# Engineering a nanobody against a phage tail protein

The target was a phage tail protein from a Pseudomonadota bacterium.

Target sequence: MIYRNFYKTISDGTIDLDSDTIKVMLCDGSYVPDISHEFKSHITGEVTGTGYTAGGATLANKSIVLDGNESKFDADDVIWGGSTLTARFAVMYASTGVDATSPLIGVWDFGSDKSTNNSAFELTWSSTGILRFKAAA

Starting nanobody, numbered sequentially along the chain: QVQLVESGGGLVQPGGSLRLSCAASGFTFSNYIMNWYRQVPGQGLEWVTSIFPFGFTNYADSVKGRFTVSRDNPKSTVSLQMNSLKPEDTGVYYCMAVTLRDENDRHWGQGTQVTVSS

The predicted pose of the binder on its target:
């Protein structure tokens, strides 16, 4: 799910997906995804646990490329090694280090609680990329 | 050398208005999100408002509708218009700059005192 405000922030140049600090955080099932949430300060239920640092992980090796008639945003998969945690959602946002100024991008629902016990928690992005921007048919 | 210098603070009666200003130098102002924070006696440091390079603004609920933030990128200034002031708005107001390009890059001003009292 893409947060409604992301369409504004990407359109007006607030977020540059390629050059800005983009992070992904993990939330447990107490978070209720809400399309109208705008900033990291609106997010609740961030997980705690060994191997996880509050605020989540920074995306590495980000790219934006043309792929046919679409633009594709992609990055490396994300791994929390040696982790002990339970998560239901991944929430992506652009970060200033200040929650009230860190705009939300999207939330991914794992469909059920996913747990690790002193092992790697991995977010593997789709082979077609993290986000795709395409013209209407 | 980065500098943020606040001005415009003072004593005002409840219901009155003040306009704060923050002059910035030593960095590319148009690349930074500008923020106002306040230190209210007994409550610690509180975020008040932010304004993004392209004019997007966000306000704390306690000030929404009463305060208006604006920026002048050519002049490297950010302003805070404070209307309908209340005693609970009393505090030291700080200007602060951050950027999405580096979450560890932040700069603080020295603060300006605002006192709302009869």
């Amino acid at each position: 799910m893409i947060y409604r405000n992301f369409y504004k922030t990407i359109s007006d140049g607030t977020i540059d997906l390629d050059s800005d600090t983009i992070k992904v955080m993990l939330c447990d099932g107490s978070y209720v995804p809400d399309i109208s949430h705008e900033f990291k300060s609106h997010i609740t239920g961030e997980v705690t646990g060994t191997g996880y640092t509050a605020g989540g992980a920074t995306l590495a090796n980000k790219s934006i490329v043309l792929d046919g008639n679409e633009s594709k945003f992609d990055a490396d998969d994300v791994i929390w090694g040696g982790s002990t945690l339970t998560a239901r959602f991944a929430v992506m946002y652009a970060s200033t280090g200040v929650d009230a100024t860190s705009p939300l991008i999207g939330v991914w629902d794992f469909g059920s609680d996913k747990s690790t016990n002193n092992s790697a928690f991995e977010l593997t992005w789709s082979s077609t990329g993290i986000l795709r921007f395409k013209a209407a048919a | 050398q980065v500098q943020l210098v606040e001005s415009g603070g003072g004593l005002v009666q409840p219901g009155g208005s003040l306009r704060l200003s923050c002059a910035a130098s030593g960095f590319t102002f148009s690349n930074y999100i500008m923020n106002w924070y306040r230190q209210v006696p007994g409550q610690g440091l509180e975020w008040v408002t932010s304004i993004f390079p392209f004019g997007f603004t966000n306000y704390a609920d306690s000030v929404k509708g009463r305060f208006t933030v604006s920026r002048d990128n050519p002049k490297s200034t950010v302003s805070l218009q404070m209307n309908s002031l209340k005693p609970e708005d009393t505090g030291v107001y700080y200007c602060m700059a951050v950027t999405l390009r580096d979450e560890n890059d932040r700069h603080w001003g020295q603060g300006t005192q605002v006192t709302v009292s009869s």

Every structure and binding outcome here came from prediction, and none was measured.

## Step 1. Position 99

The first swap put serine in place of Thr99, a CDR3 residue that only grazed the target's Ser95 and Thr96. Following this swap, the nanobody was predicted to bind far more weakly, and the starting design remained the baseline. No reliable bound structure emerged. Since threonine made so little contact, its side chain may have mattered for shaping the loop.

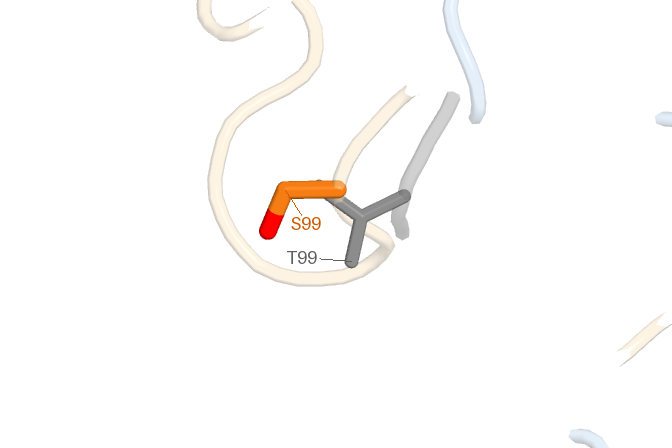
Serine in place of Thr99, with the old side chain gray and the new one orange; target residues, in close-ups that include them, are blue. These views use one predicted model apiece and draw its polar contacts as dashes; some don't hold up in repeat predictions, and the text doesn't count them.

## Step 2. Position 100

Valine went in place of Leu100 in CDR3. The leucine nestled against the target's Thr14, Asp20, Ala94, Ser95 and Thr96, while its backbone hydrogen-bonded to target Thr21. Set against the baseline, the variant was a far weaker predicted binder and was dropped. It could not be placed confidently on the target. Valine is shorter and branches nearer the backbone, so it probably fitted this hollow poorly.

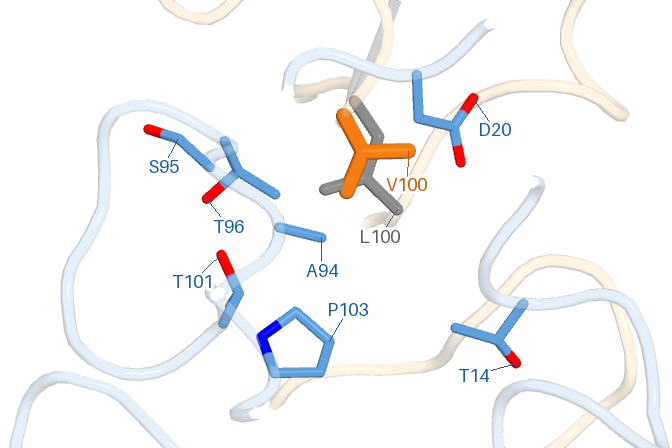
Valine in place of Leu100, among target residues including Thr14, Asp20, Ala94 and Thr96.

## Step 3. Position 56

Threonine was tried in place of Phe56, a CDR2 residue lying against the target's Phe39. As a result, predicted affinity rose, and this design became the baseline. Thr56 hydrogen-bonded to target Lys8 instead, and the binder's Glu103 gained packing against target Lys23. A side chain smaller than an aromatic ring may have suited this spot better.

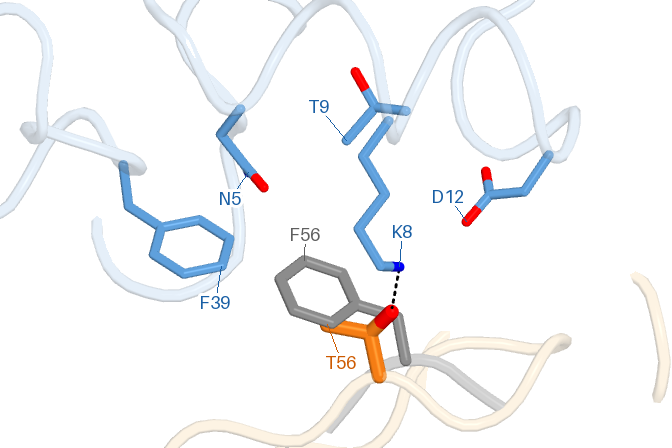
Threonine in place of Phe56, near target Lys8, Asp12 and Phe39.

## Step 4. Position 101

This step put histidine in place of Arg101 in CDR3. The arginine touched and hydrogen-bonded to the target's Ser19 and formed a salt bridge with its Asp20. Following the swap, modelled binding was weaker, so arginine stayed. His101 hydrogen-bonded to the backbone of target Ser19 and, through its own backbone, to target Thr21. Short and mostly uncharged, it made no salt bridge, which likely explained the decline.

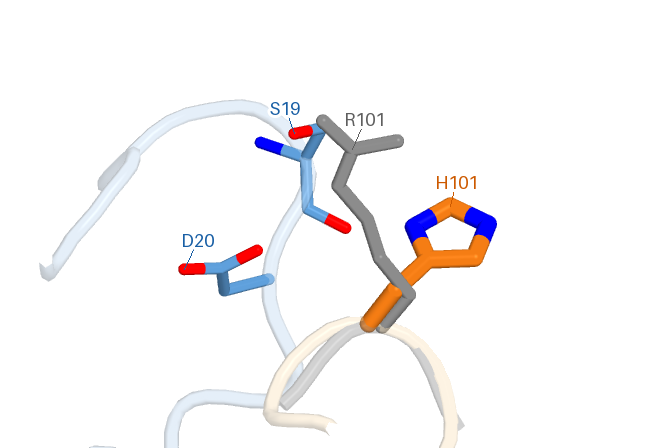
Histidine in place of Arg101, beside target Ser19 and Asp20.

## Step 5. Position 99

Valine went in place of Thr99, the CDR3 residue that brushed target Ser95 and Thr96. Compared with the baseline, the variant was computed to be a much weaker binder and was discarded. It had no dependable binding pose. Serine had kept threonine's hydroxyl and valine kept its branched shape, suggesting that the loop needed both.

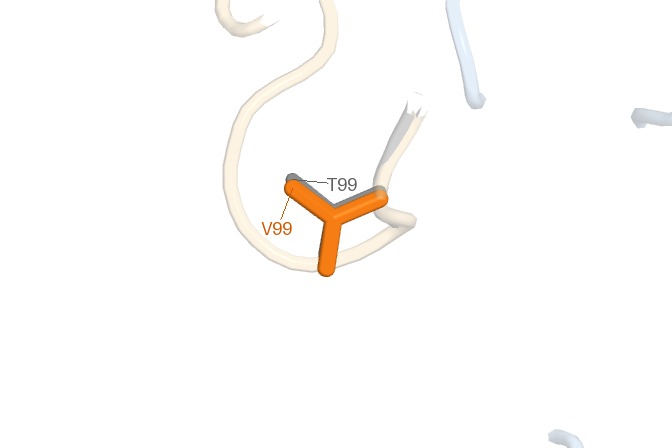
Valine in place of Thr99.

## Step 6. Position 102

Serine was introduced in place of Asp102, a CDR3 residue in marginal contact with target Thr21. The result was a gain in predicted affinity, and the swap joined the baseline. Serine touched Thr21 just as lightly, but the binder's neighbouring Glu103 now rested against target Gly97. The benefit may have been indirect, with the loop settling better once a negative charge next to Glu103 was removed.

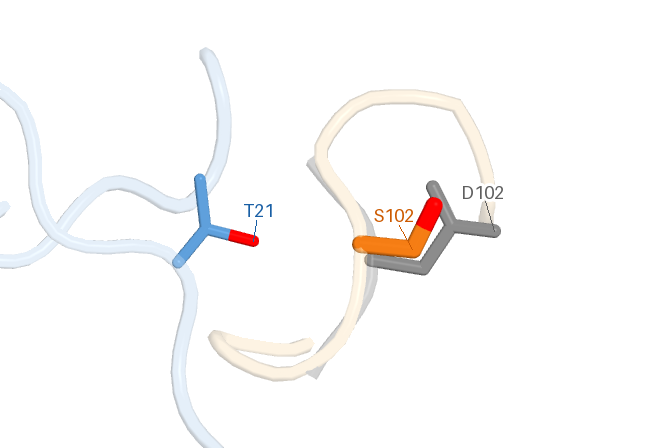
Serine in place of Asp102, beside target Thr21.

## Step 7. Position 100

Tyrosine went in place of Leu100, which occupied the hollow lined by target Thr14, Asp20 and Ala94 through Thr96. Following this swap, the nanobody was expected to bind far more weakly, and leucine was retained. No trustworthy complex was obtained. With valine apparently too short and tyrosine probably too bulky, the site seemed to select for shape as well as hydrophobicity.

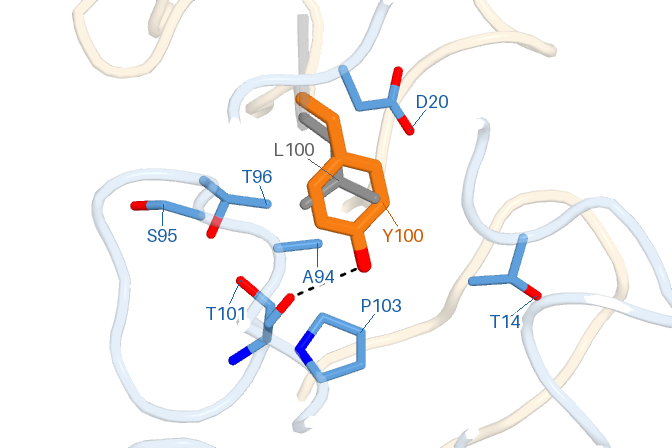
Tyrosine in place of Leu100, among target residues including Thr14, Asp20, Thr96 and Pro103.

## Step 8. Positions 54 and 102

Leucine in place of Phe54 was combined with tyrosine in place of Ser102. The CDR2 phenylalanine covered target Asp12, Gly13 and Thr14, whereas the serine scarcely reached target Thr21. Against the baseline, this variant was a far weaker predicted binder, and neither swap was kept.

Leu54 touched only Asp12, Tyr102 added no real contact, and the binder's Glu103 drew away from target Gly97. Losing a flat ring over the target's Gly13 could have been costly, but so could disturbing CDR3.

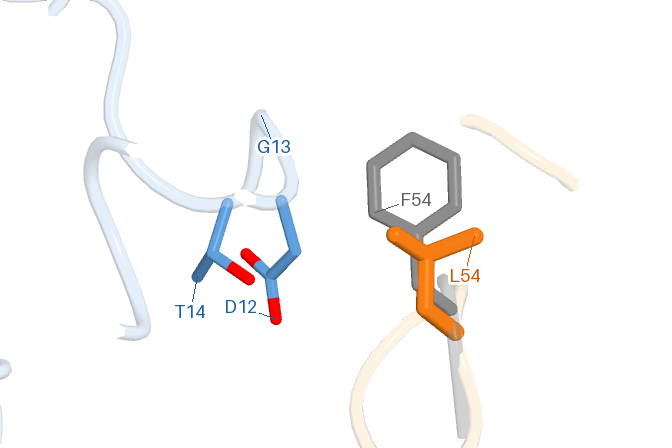
Leucine in place of Phe54, beside target Asp12, Gly13 and Thr14.

## Step 9. Positions 54 and 103

Histidine went in place of Phe54, over target Asp12 through Thr14, and leucine in place of Glu103. This CDR3 glutamate lay against the target's Thr21, Lys23 and Ser95 through Gly97, with a salt bridge to Lys23 and a hydrogen bond to Ser95. As a result of the pair, much predicted affinity was lost, and the baseline stood.

The variant's position on the target was uncertain. Leucine can form neither of those polar links, and histidine is more polar than phenylalanine, so either swap might have been responsible.

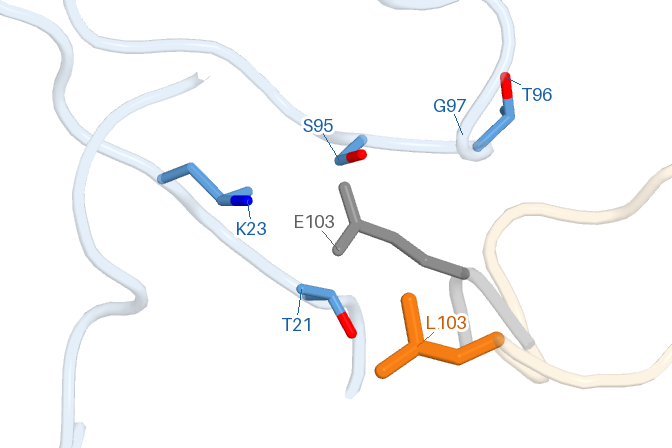
Leucine in place of Glu103, with target Thr21, Lys23 and Ser95 through Gly97.

## Step 10. Positions 33 and 106

This step paired arginine in place of Ile33 with phenylalanine in place of Arg106. The CDR1 isoleucine touched target Thr101, and the CDR3 arginine hydrogen-bonded to the backbone of target Gly97. Following these swaps, computed binding was far weaker, and both were dropped. No convincing pose was found. Crowding at position 33 and the loss of a hydrogen-bond donor at 106 were both plausible causes.

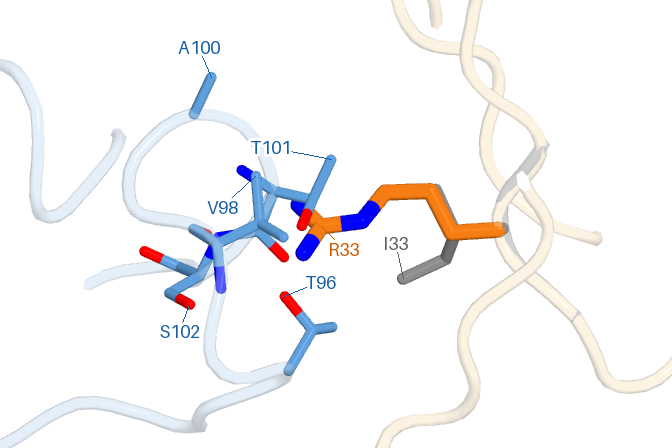
Arginine in place of Ile33, overlaid on the baseline pose near target Thr96, Val98 and Thr101.

## Step 11. Position 50

Arginine was tried in place of Ser50, a CDR2 residue just within reach of target Thr101. Relative to the baseline, the variant was modelled as a much weaker binder and was set aside. It could not be positioned reliably, perhaps because a long, charged side chain had no room between the proteins.

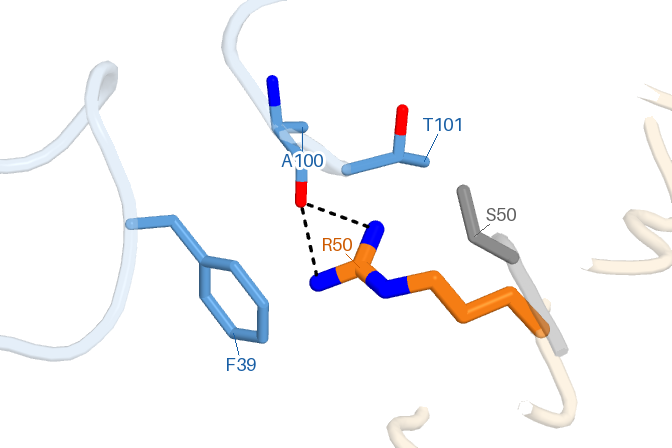
Arginine in place of Ser50, near target Phe39, Ala100 and Thr101.

## Step 12. Positions 33 and 58

Valine went in place of Ile33, which touched target Thr101, and glutamate in place of Asn58. The CDR2 asparagine leaned on target Phe39 and hydrogen-bonded to the backbone of target Ala100. Predicted affinity fell sharply as a result, leaving the baseline unchanged.

Val33 still touched Thr101. Glu58 kept the Phe39 contact but lost the hydrogen bond and sat near target Glu38. The binder's Arg101 also lost its packing against target Ser19 and its backbone bond to target Thr21. Repulsion between the glutamates was a likely factor, although the swaps were not tested separately.

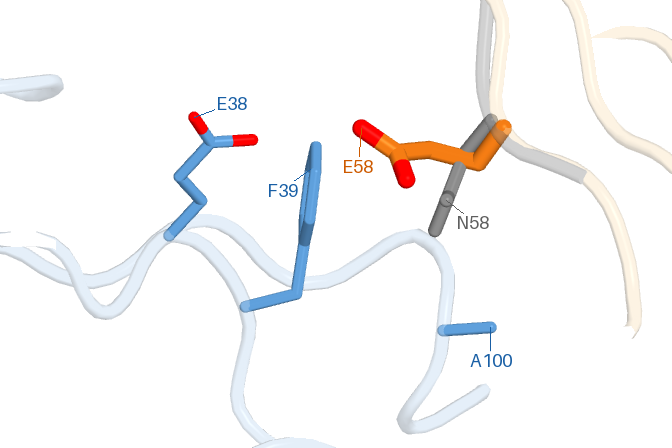
Glutamate in place of Asn58, near target Glu38, Phe39 and Ala100.

## Step 13. Positions 56 and 98

Leucine in place of Thr56 came with serine in place of the binder's Val98. The threonine hydrogen-bonded to target Lys8, and the CDR3 valine rested on target Thr96. Following these swaps, the nanobody was predicted to bind far more strongly, and both entered the baseline.

Leu56 traded the Lys8 bond for packing against target Phe39, while Ser98 only skimmed Thr96. The binder's Arg106 moved its hydrogen bond from the backbone of target Gly97 to that of Thr96. Binder Ile33 and Phe54 lost their packing against target Thr101 and Thr14, respectively. Leucine may have offered a nonpolar contact without a ring's bulk, and serine may have let CDR3 resettle, but neither could be credited alone.

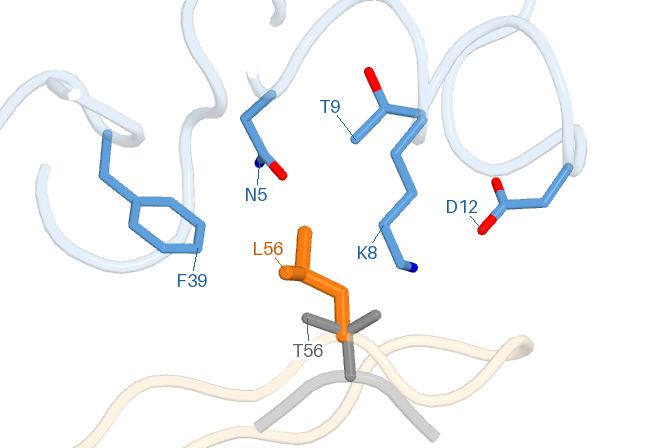
Leucine in place of Thr56, near target Lys8, Asp12 and Phe39.

## Step 14. Position 35

Tyrosine went in place of Asn35, a CDR1 residue that lightly touched target Thr101. Set against the baseline, the variant was a far weaker predicted binder and was not kept. Tyr35 pressed against target Val98 and Thr101 and hydrogen-bonded to the latter. Binder Arg106 regained its bond to target Gly97, while binder Leu100 lost contact with target Pro103. The added contacts did not explain the result, though the large ring may have nudged CDR3 out of position.

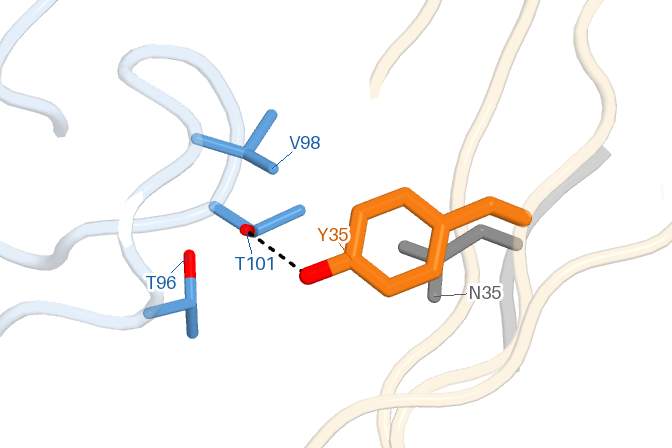
Tyrosine in place of Asn35, near target Thr96, Val98 and Thr101.

## Step 15. Positions 54 and 58

Serine went in place of Phe54, which covered target Asp12 and Gly13, and lysine in place of Asn58, which engaged target Phe39 and the backbone of Ala100. The result was a large loss of computed affinity, and both swaps were discarded.

Ser54 hydrogen-bonded to target Thr14, and Lys58 kept the asparagine's contacts while adding a hydrogen bond to target Ser41. However, the binder's Leu56 and Leu100 parted from target Phe39 and Pro103, respectively, and its Arg106 lost the bond to target Thr96. The new hydrogen bonds apparently did not repay the lost packing.

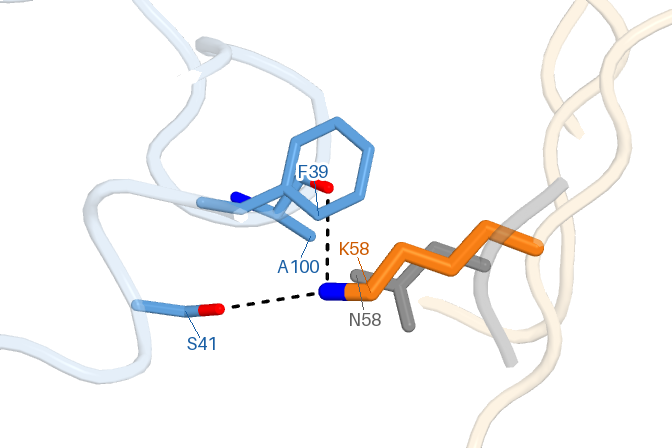
Lysine in place of Asn58, near target Phe39, Ser41 and Ala100.

## Step 16. Position 50

Threonine was tried in place of Ser50 in CDR2, which grazed target Thr101. Following this swap, the nanobody was predicted to bind about as strongly as before, and the baseline kept serine. Both Thr50 and the binder's framework Trp47 now sat against Thr101. An extra methyl group seemed to fit without bringing a clear benefit.

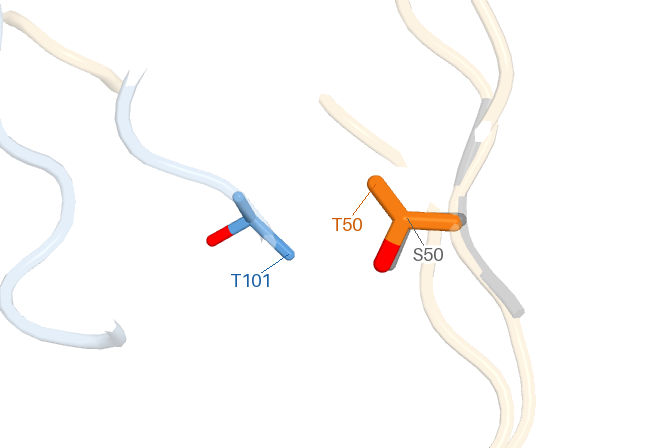
Threonine in place of Ser50, beside target Thr101.

## The resulting design

The best design came from step 13 and had this sequence: QVQLVESGGGLVQPGGSLRLSCAASGFTFSNYIMNWYRQVPGQGLEWVTSIFPFGLTNYADSVKGRFTVSRDNPKSTVSLQMNSLKPEDTGVYYCMASTLRSENDRHWGQGTQVTVSS

It carried leucine in place of Phe56 and serine in place of both Val98 and Asp102. Its interface was modelled with confidence, and it was predicted to bind far more strongly than the starting nanobody.

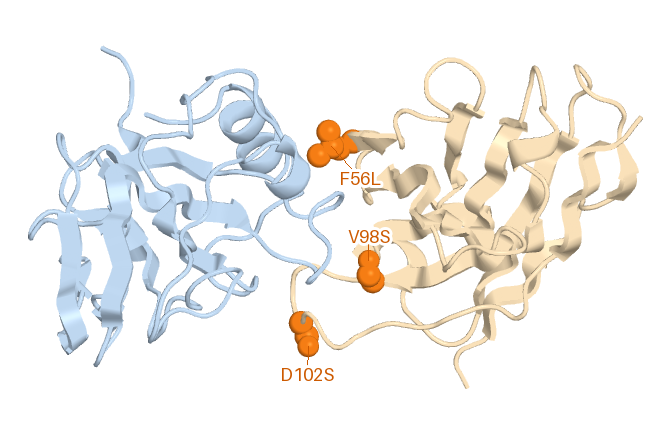
The final complex, with the target pale blue, the binder pale orange and the side chains that differ from the start as orange spheres.

## What the target wanted from a binder

In CDR3, the predictions favored leucine at 100 to fill the hollow beside target Ala94, and threonine at 99, probably for loop shape. They also favored complementary charges, with binder Arg101 near target Asp20 and binder Glu103 paired with target Lys23, while binder Arg106 bonded to the target backbone. Small serines suited 102 and, alongside Leu56, 98.

In CDR2, they favored aromatic rings at 52 and 54 over the target surface around Gly13, Thr14 and Pro103, with Leu56 and a neutral Asn58 against target Phe39. Framework Trp47 covered target Ala100. The evidence was thinner for Trp47 and Phe52, which were never varied, and for binder positions 54, 58, 103 and 106, which changed only in pairs.

The predictions argued against resizing Leu100, replacing Thr99, removing the charged partners in CDR3, adding large side chains at 35 or 50, and probably placing an acid near target Glu38. Extra hydrogen bonds were no guarantee of better predicted binding when existing packing was lost.